# Nanobody replacements against a HopJ type III effector protein

The target was the HopJ type III effector protein from Gammaproteobacteria.

Target sequence: MTLDALIAAIETAPDRVEFDDTQQVIEANYRYTPTGFRNGPLENAPGENAGSCRIFAFARRHGLSESQTLHCFGRFYRQDVLSDPTGEGHRNIRQFMQTGWQEIAFDRDPLTPLAM

Starting nanobody, numbered sequentially rather than by an antibody scheme: DVQLVESGGGLVQPGGSLRLSCAASGFTSFIVAYGWFRQAPGKEREFIGAINRGGSKTFYAVSEWGRFTISRDNSKNTLYLQMNSLRPEDTAVYYCAASFYFGLKKPEEYDYWGQGTLVTVSS

Structure prediction before any mutation:
């Protein structure tokens, strides 16, 4: 799946976007540097929750809405989190549902385009 | 490298319309957004609006009051600015710019720039 195909899928059929496809597209187009980030009260050390770090950095770069960003987590959002609204798993997803983009902060941009 | 070339500027009467083009070339695969700016004589470079790489999302400076429309033809890698109901105060050099991030409004936040095209609105 290409970067353009992923963006189109996020925009036109977000409920079909899967976590593994999103990660594979990010890794094919960007070099990931383990980076600390905050999500509301959650502090994520460099290397901690790398899947979330990649998705939030990718989604911010592309100006994705909060809903589009959540769908990039695929079944972790759509099944695990949504079917268990009082659960404690997937803390970064649950927190982002509450505080959104306003409370996401990176120590630096973890993604560098590979063609650069 | 990314190269941006504006065209379509010229002299137009008040109330007229003009469509500017910006052809993008080079290594554009990582460009996330394209923007239009303008700079009137003696003024700072002013944000007009921007569009994402896919052409599906746009946003505009509030001050333009809906007279300007940004669009993109991905098959030609070309950005457009349609300007309607032009006024003498729209006289400026118009620039296209490109960024690795969507949502940016400040000139210093854009990574690549064209050389500009002059639009003169005068009776």
């Amino acid at each position: 799946m290409t970067l353009d195909a992923l963006i189109a899928a996020i925009e036109t059929a977000p409920d079909r976007v899967e976590f593994d496809d999103t990660q594979q597209v990010i890794e094919a187009n960007y070099r990931y540097t383990p980076t600390g980030f905050r999500n509301g009260p959650l502090e994520n050390a460099p290397g901690e929750n790398a899947g979330s770090c990649r998705i939030f950095a990718f989604a911010r770069r592309h100006g994705l809405s909060e809903s589009q960003t959540l769908h990039c987590f695929g079944r972790f959002y759509r099944q695990d989190v949504l079917s268990d609204p009082t659960g404690e798993g997937h803390r970064n997803i649950r927190q982002f549902m509450q505080t959104g983009w306003q409370e996401i902060a990176f120590d630096r941009d973890p993604l560098t385009p590979l063609a650069m | 490298d990314v190269q941006l070339v504006e065209s379509g500027g010229g002299l137009v009467q008040p109330g007229g319309s003009l469509r500017l083009s910006c052809a993008a070339s080079g290594f554009t695969s990582f460009i996330v957004a394209y923007g239009w700016f303008r700079q009137a004589p003696g003024k700072e470079r002013e944000f007009i609006g921007a569009i994402n790489r896919g052409g599906s999302k746009t946003f505009y400076a509030v001050s333009e009051w809906g007279r300007f429309t940004i669009s993109r033809d991905n098959s030609k890698n070309t950005l457009y600015l349609q300007m309607n109901s032009l006024r003498p105060e729209d006289t400026a050099v118009y620039y296209c710019a490109a960024s690795f991030y969507f949502g940016l409004k400040k000139p210093e936040e854009y990574d690549y720039w064209g050389q500009g095209t002059l639009v003169t609105v005068s009776s």

Every structure and outcome described here was computed, and none was measured.

## Round 1: V32S

Computed against the starting design, the first running best, V32S was strongly negative for binding. In the binder's CDR1, V32 had rested against target R61 and H62. With serine, the complex could not be modelled reliably, suggesting that this site needed more bulk than serine supplied. Valine stayed.

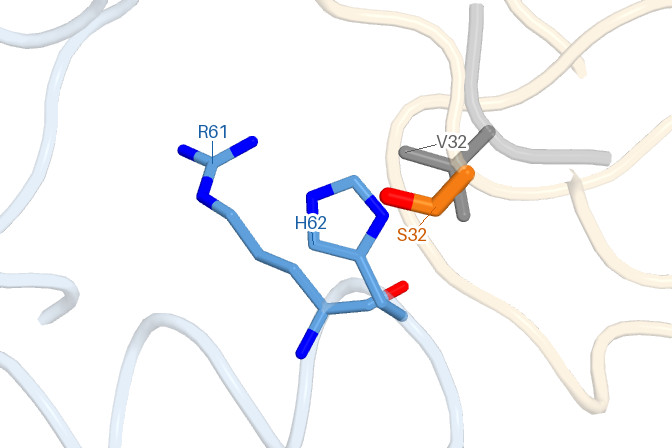
V32S beside target R61 and H62, with the old side chain in gray, the new one in orange and target residues in blue. The close-ups each come from a single predicted structure, whose polar contacts are dashed; only those that persist from model to model count as bonds in the text.

## Round 2: F102L

F102L was a heavy loser in predicted binding and was dropped. F102, in CDR3, had formed a backbone-to-backbone hydrogen bond with target R61 and lain against target G63. The leucine variant found no dependable placement. Since leucine offers the same backbone groups, the aromatic ring probably helped to seat the loop.

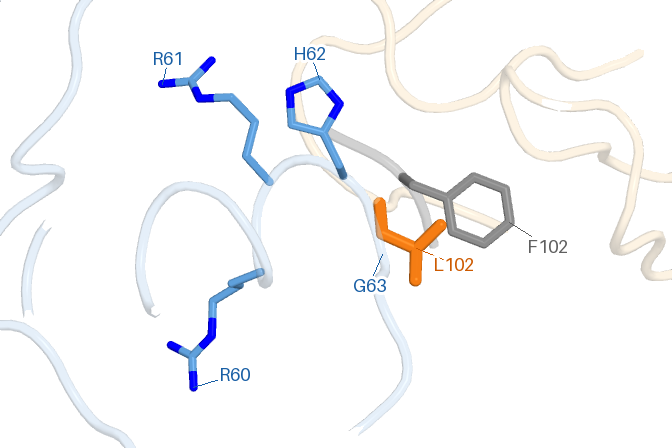
F102L with target R60, R61, H62 and G63.

## Round 3: R53N

For R53N, the predicted binding verdict was roughly neutral. R53, in CDR2, had made a salt bridge with target D4, which the shorter, uncharged asparagine only grazed. The charge pair apparently added little net benefit, perhaps because pairing charges costs them some hydration. The running best kept arginine.

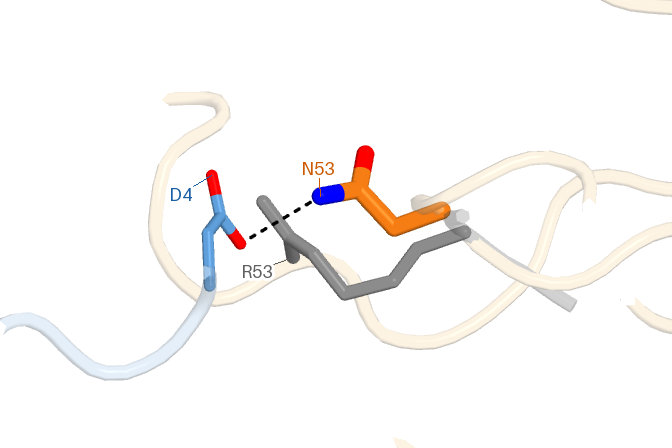
R53N beside target D4.

## Round 4: F100W and Y101E

With F100W and Y101E together, the predicted change in binding was a large decrease. In CDR3, F100 had met target M116 and made a backbone hydrogen bond to target R61. Y101 had leaned on target R61 and D109, hydrogen-bonding to the latter.

No credible complex emerged, and neither replacement was kept. Tryptophan may have been too bulky, or glutamate repelled by D109, but the effects could not be separated.

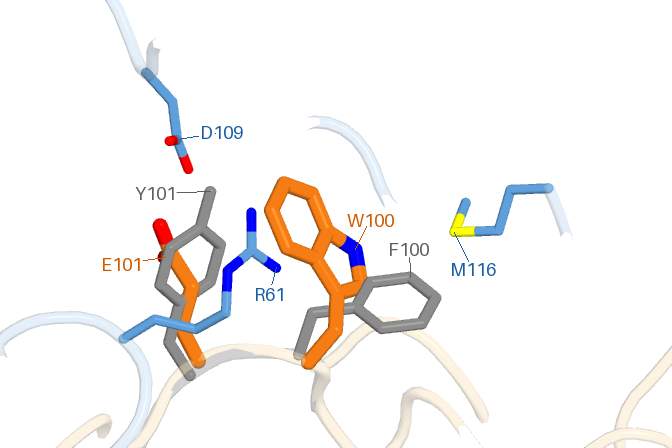
F100W and Y101E, overlaid on the earlier design's pose, with target R61, D109 and M116.

## Round 5: G54I

The predicted binding outcome for G54I, relative to the running best, was a large gain. Glycine at this CDR2 position had made no lasting contact. Isoleucine settled against the target's helical residues D4, I7 and A8, and binder R53 gained contact with I7. The branched hydrocarbon probably covered a largely nonpolar patch that glycine had left open. This variant became the running best.

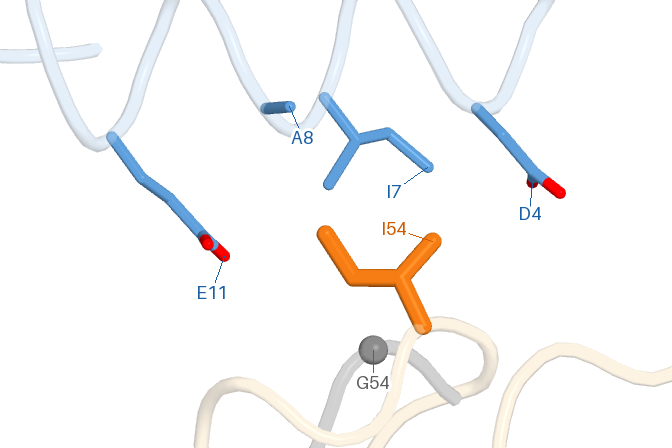
G54I with target D4, I7, A8 and E11.

## Round 6: V32T and F100L

Together, V32T and F100L strengthened predicted binding, and both were carried forward. Threonine, similar to valine in shape, preserved the contacts with target R61 and H62. Leucine retained the backbone hydrogen bond to R61, while binder F102 lost its contact with target G63. These contacts did not explain the gain, and neither replacement could be credited alone.

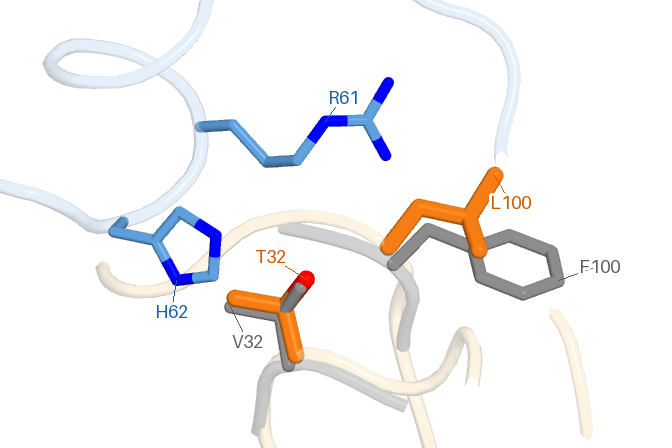
V32T and F100L with target R61 and H62.

## Round 7: T32S

Computed against the new running best, T32S was negative for binding. Threonine had fitted against target R61 and H62, whereas serine scarcely reached them. Serine keeps the hydroxyl but lacks the methyl group, so this result, like round 1, pointed to the value of a small branched side chain. T32 was retained.

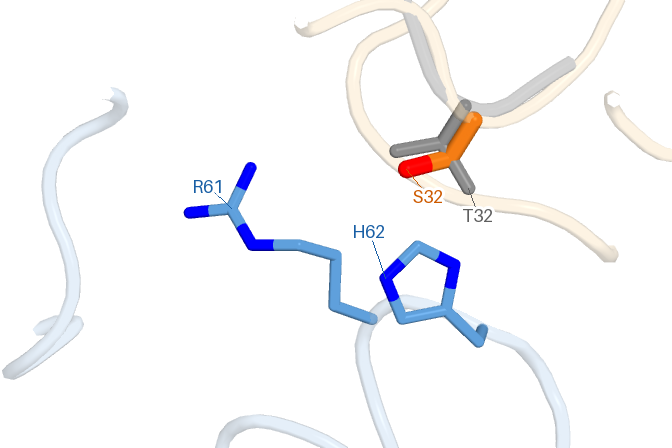
T32S beside target R61 and H62.

## Round 8: I54L and S56D

The pair I54L and S56D lost by a wide margin in predicted binding and was set aside. In CDR2, I54 had covered target D4, I7 and A8, and S56 had hydrogen-bonded to target E11. The variant's position on the target was uncertain. Aspartate plausibly repelled E11, although leucine's different branching might also have spoiled the fit.

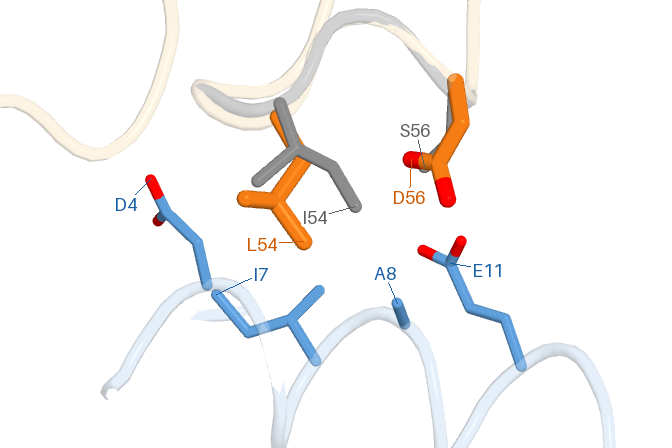
I54L and S56D, overlaid on the earlier design's pose, with target D4, I7, A8 and E11.

## Round 9: F27H and S56G

For F27H with S56G, the predicted binding verdict was strongly unfavorable. F27, in CDR1, had no consistent partner on the target, while S56 had its hydrogen bond to target E11. No trustworthy binding geometry was obtained. Loss of the serine hydroxyl was the likelier cause, though this round did not isolate it. Both replacements were discarded.

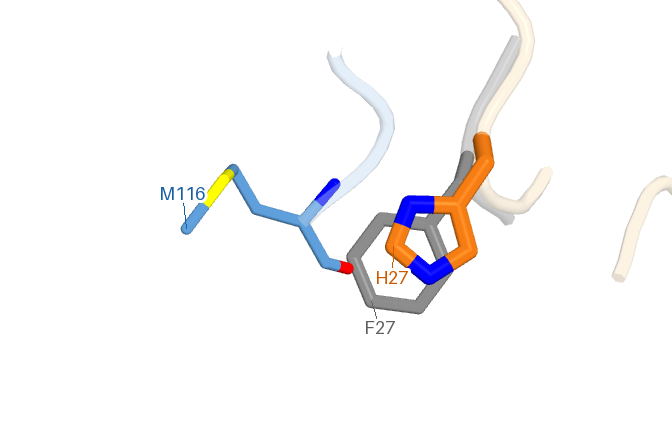
F27H, overlaid on the earlier design's pose, near target M116.

## Round 10: Y101D

Y101D registered a large decrease in predicted binding. Tyrosine had provided a broad surface against target R61 and D109, plus a hydrogen bond to D109. The aspartate variant could not be placed with confidence. A short acid might seem a partner for R61, but it probably sacrificed the ring's packing and brought like charges together at D109. Y101 remained.

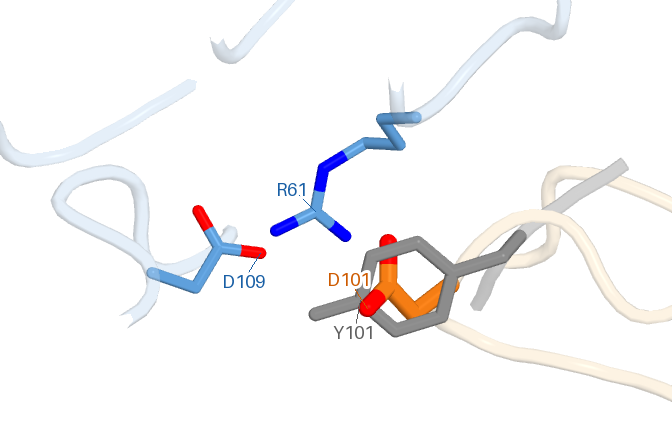
Y101D, overlaid on the earlier design's pose, with target R61 and D109.

## Round 11: R53Y and Y101H

The modelled binding outcome for R53Y with Y101H, compared with the running best, was a large loss. R53 had by now lain against target L3 and I7 while pairing with D4, and Y101 had engaged target R61 and D109. The variant yielded no convincing complex and was not kept. Histidine may have lacked tyrosine's reach, or a rigid ring may have fitted poorly at position 53, where asparagine had been tolerated.

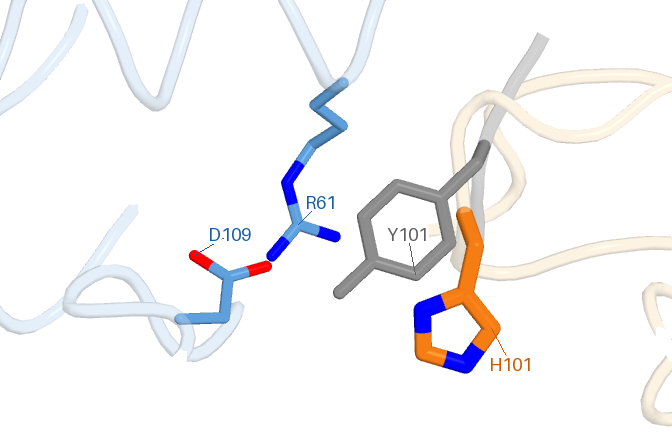
Y101H, overlaid on the earlier design's pose, with target R61 and D109.

## Round 12: I54G

I54G greatly weakened predicted binding. The packing against target D4, I7 and A8 disappeared, and glycine made no persistent contact in its place. Reversing round 5 showed that isoleucine still mattered alongside T32 and L100, and it stayed.

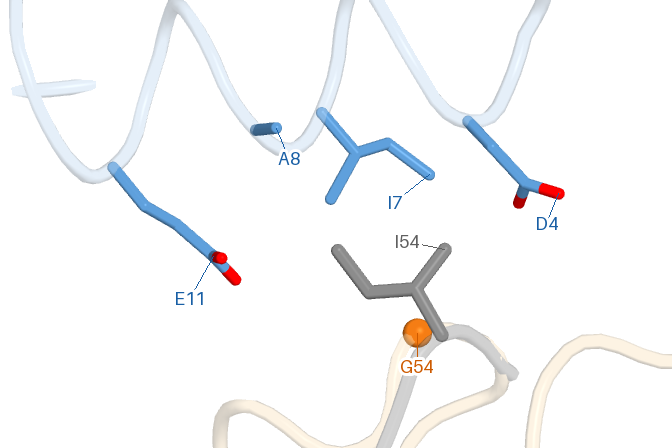
I54G with target D4, I7, A8 and E11.

## Round 13: F27N

Computed against the running best, F27N was positive for binding. Where phenylalanine had found no regular contact, asparagine hydrogen-bonded to the backbone of target A115, near the C-terminus. Its amide apparently suited an available peptide group, to which a phenyl ring could offer no comparable bond. N27 joined the running best.

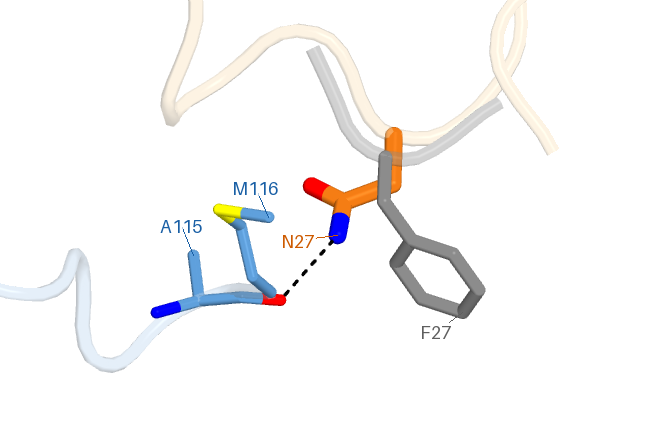
F27N beside target A115 and M116.

## Round 14: S56G

S56G on its own was a heavy loser in predicted binding. It removed the side chain at the position that had hydrogen-bonded to target E11, and no reliable arrangement of the complex remained. Added flexibility in CDR2 may also have contributed. This replacement could therefore have accounted for round 9, leaving the effect of F27H unknown. Serine was kept.

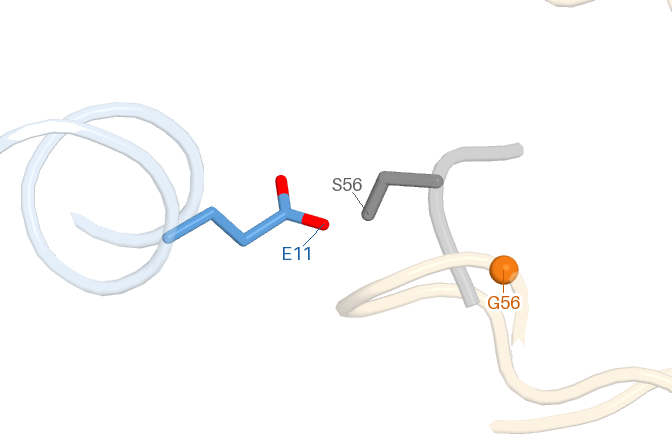
S56G beside target E11.

## Round 15: S56H and L100Q

For S56H with L100Q, the predicted binding verdict was unfavorable, and neither was adopted. Histidine maintained a hydrogen bond to target E11. Glutamine, like leucine, lay against target M116 and hydrogen-bonded to target R61, though leucine's bond had been a backbone one. Binder F102 even regained contact with target G63. The contacts thus offered no clear reason for the decline, nor for blaming either replacement.

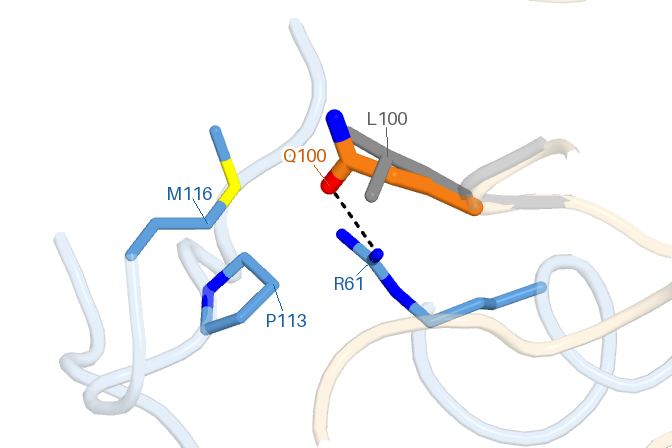
L100Q with target R61, P113 and M116.

## Round 16: S29L

The computed change in binding for S29L was a large decrease. S29, in CDR1, had only brushed target A115, and leucine held no stable contact. So small a difference did not explain the result, though an effect on loop shape was possible. S29 was retained.

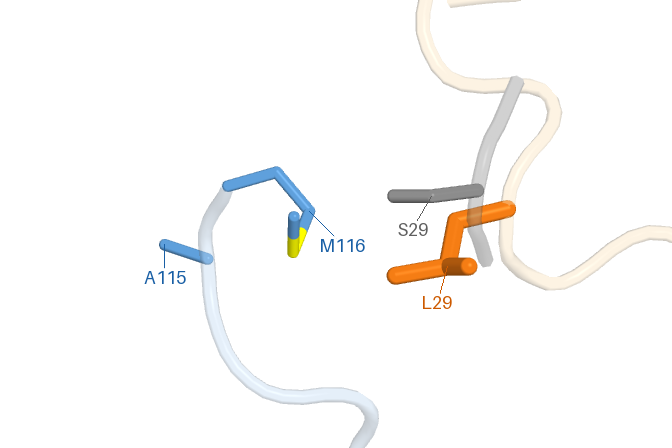
S29L near target A115 and M116.

## The best design and what the predictions favored

The best design overall came from round 13 and carried F27N, V32T, G54I and F100L. Its predicted binding was far better than that of the start, and its interface was modelled with confidence.

Final sequence: DVQLVESGGGLVQPGGSLRLSCAASGNTSFITAYGWFRQAPGKEREFIGAINRIGSKTFYAVSEWGRFTISRDNSKNTLYLQMNSLRPEDTAVYYCAASLYFGLKKPEEYDYWGQGTLVTVSS

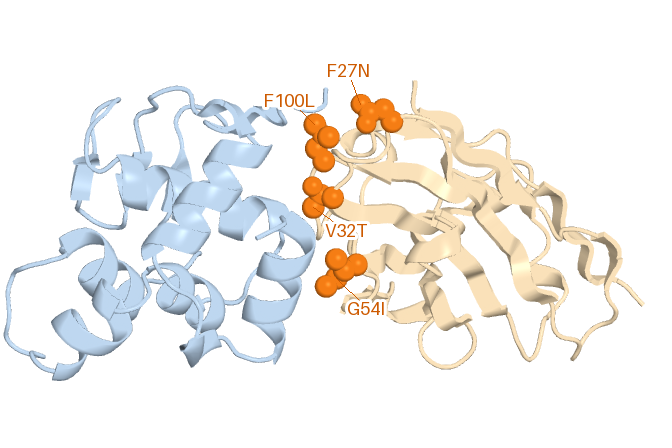
The whole final complex, with the target in pale blue, the binder in pale orange and side chains that differ from the start as orange spheres.

In CDR2, the predictions most clearly favored isoleucine at binder position 54, against target D4, I7 and A8, and serine at 56, which joined N52 in hydrogen-bonding to target E11. The R53 salt bridge seemed dispensable when tested before I54 was present. Binder K57 bonded to the backbone of target G63 but, like N52, was never varied.

Around target R61 and H62, the predictions favored a small branched residue, threonine or valine, at binder position 32, with tyrosine at 101 and phenylalanine at 102. Leucine served at 100, although its advantage was seen only together with T32. At the target's C-terminus, they favored asparagine at binder position 27 to bond with the A115 backbone, while the unvaried binder F30 covered target P113, A115 and M116.

The predictions argued against glycine at binder positions 54 and 56, serine at 32, leucine at 29 or 102, and acidic side chains facing target acids, with direct evidence at 101 and only a paired replacement at 56.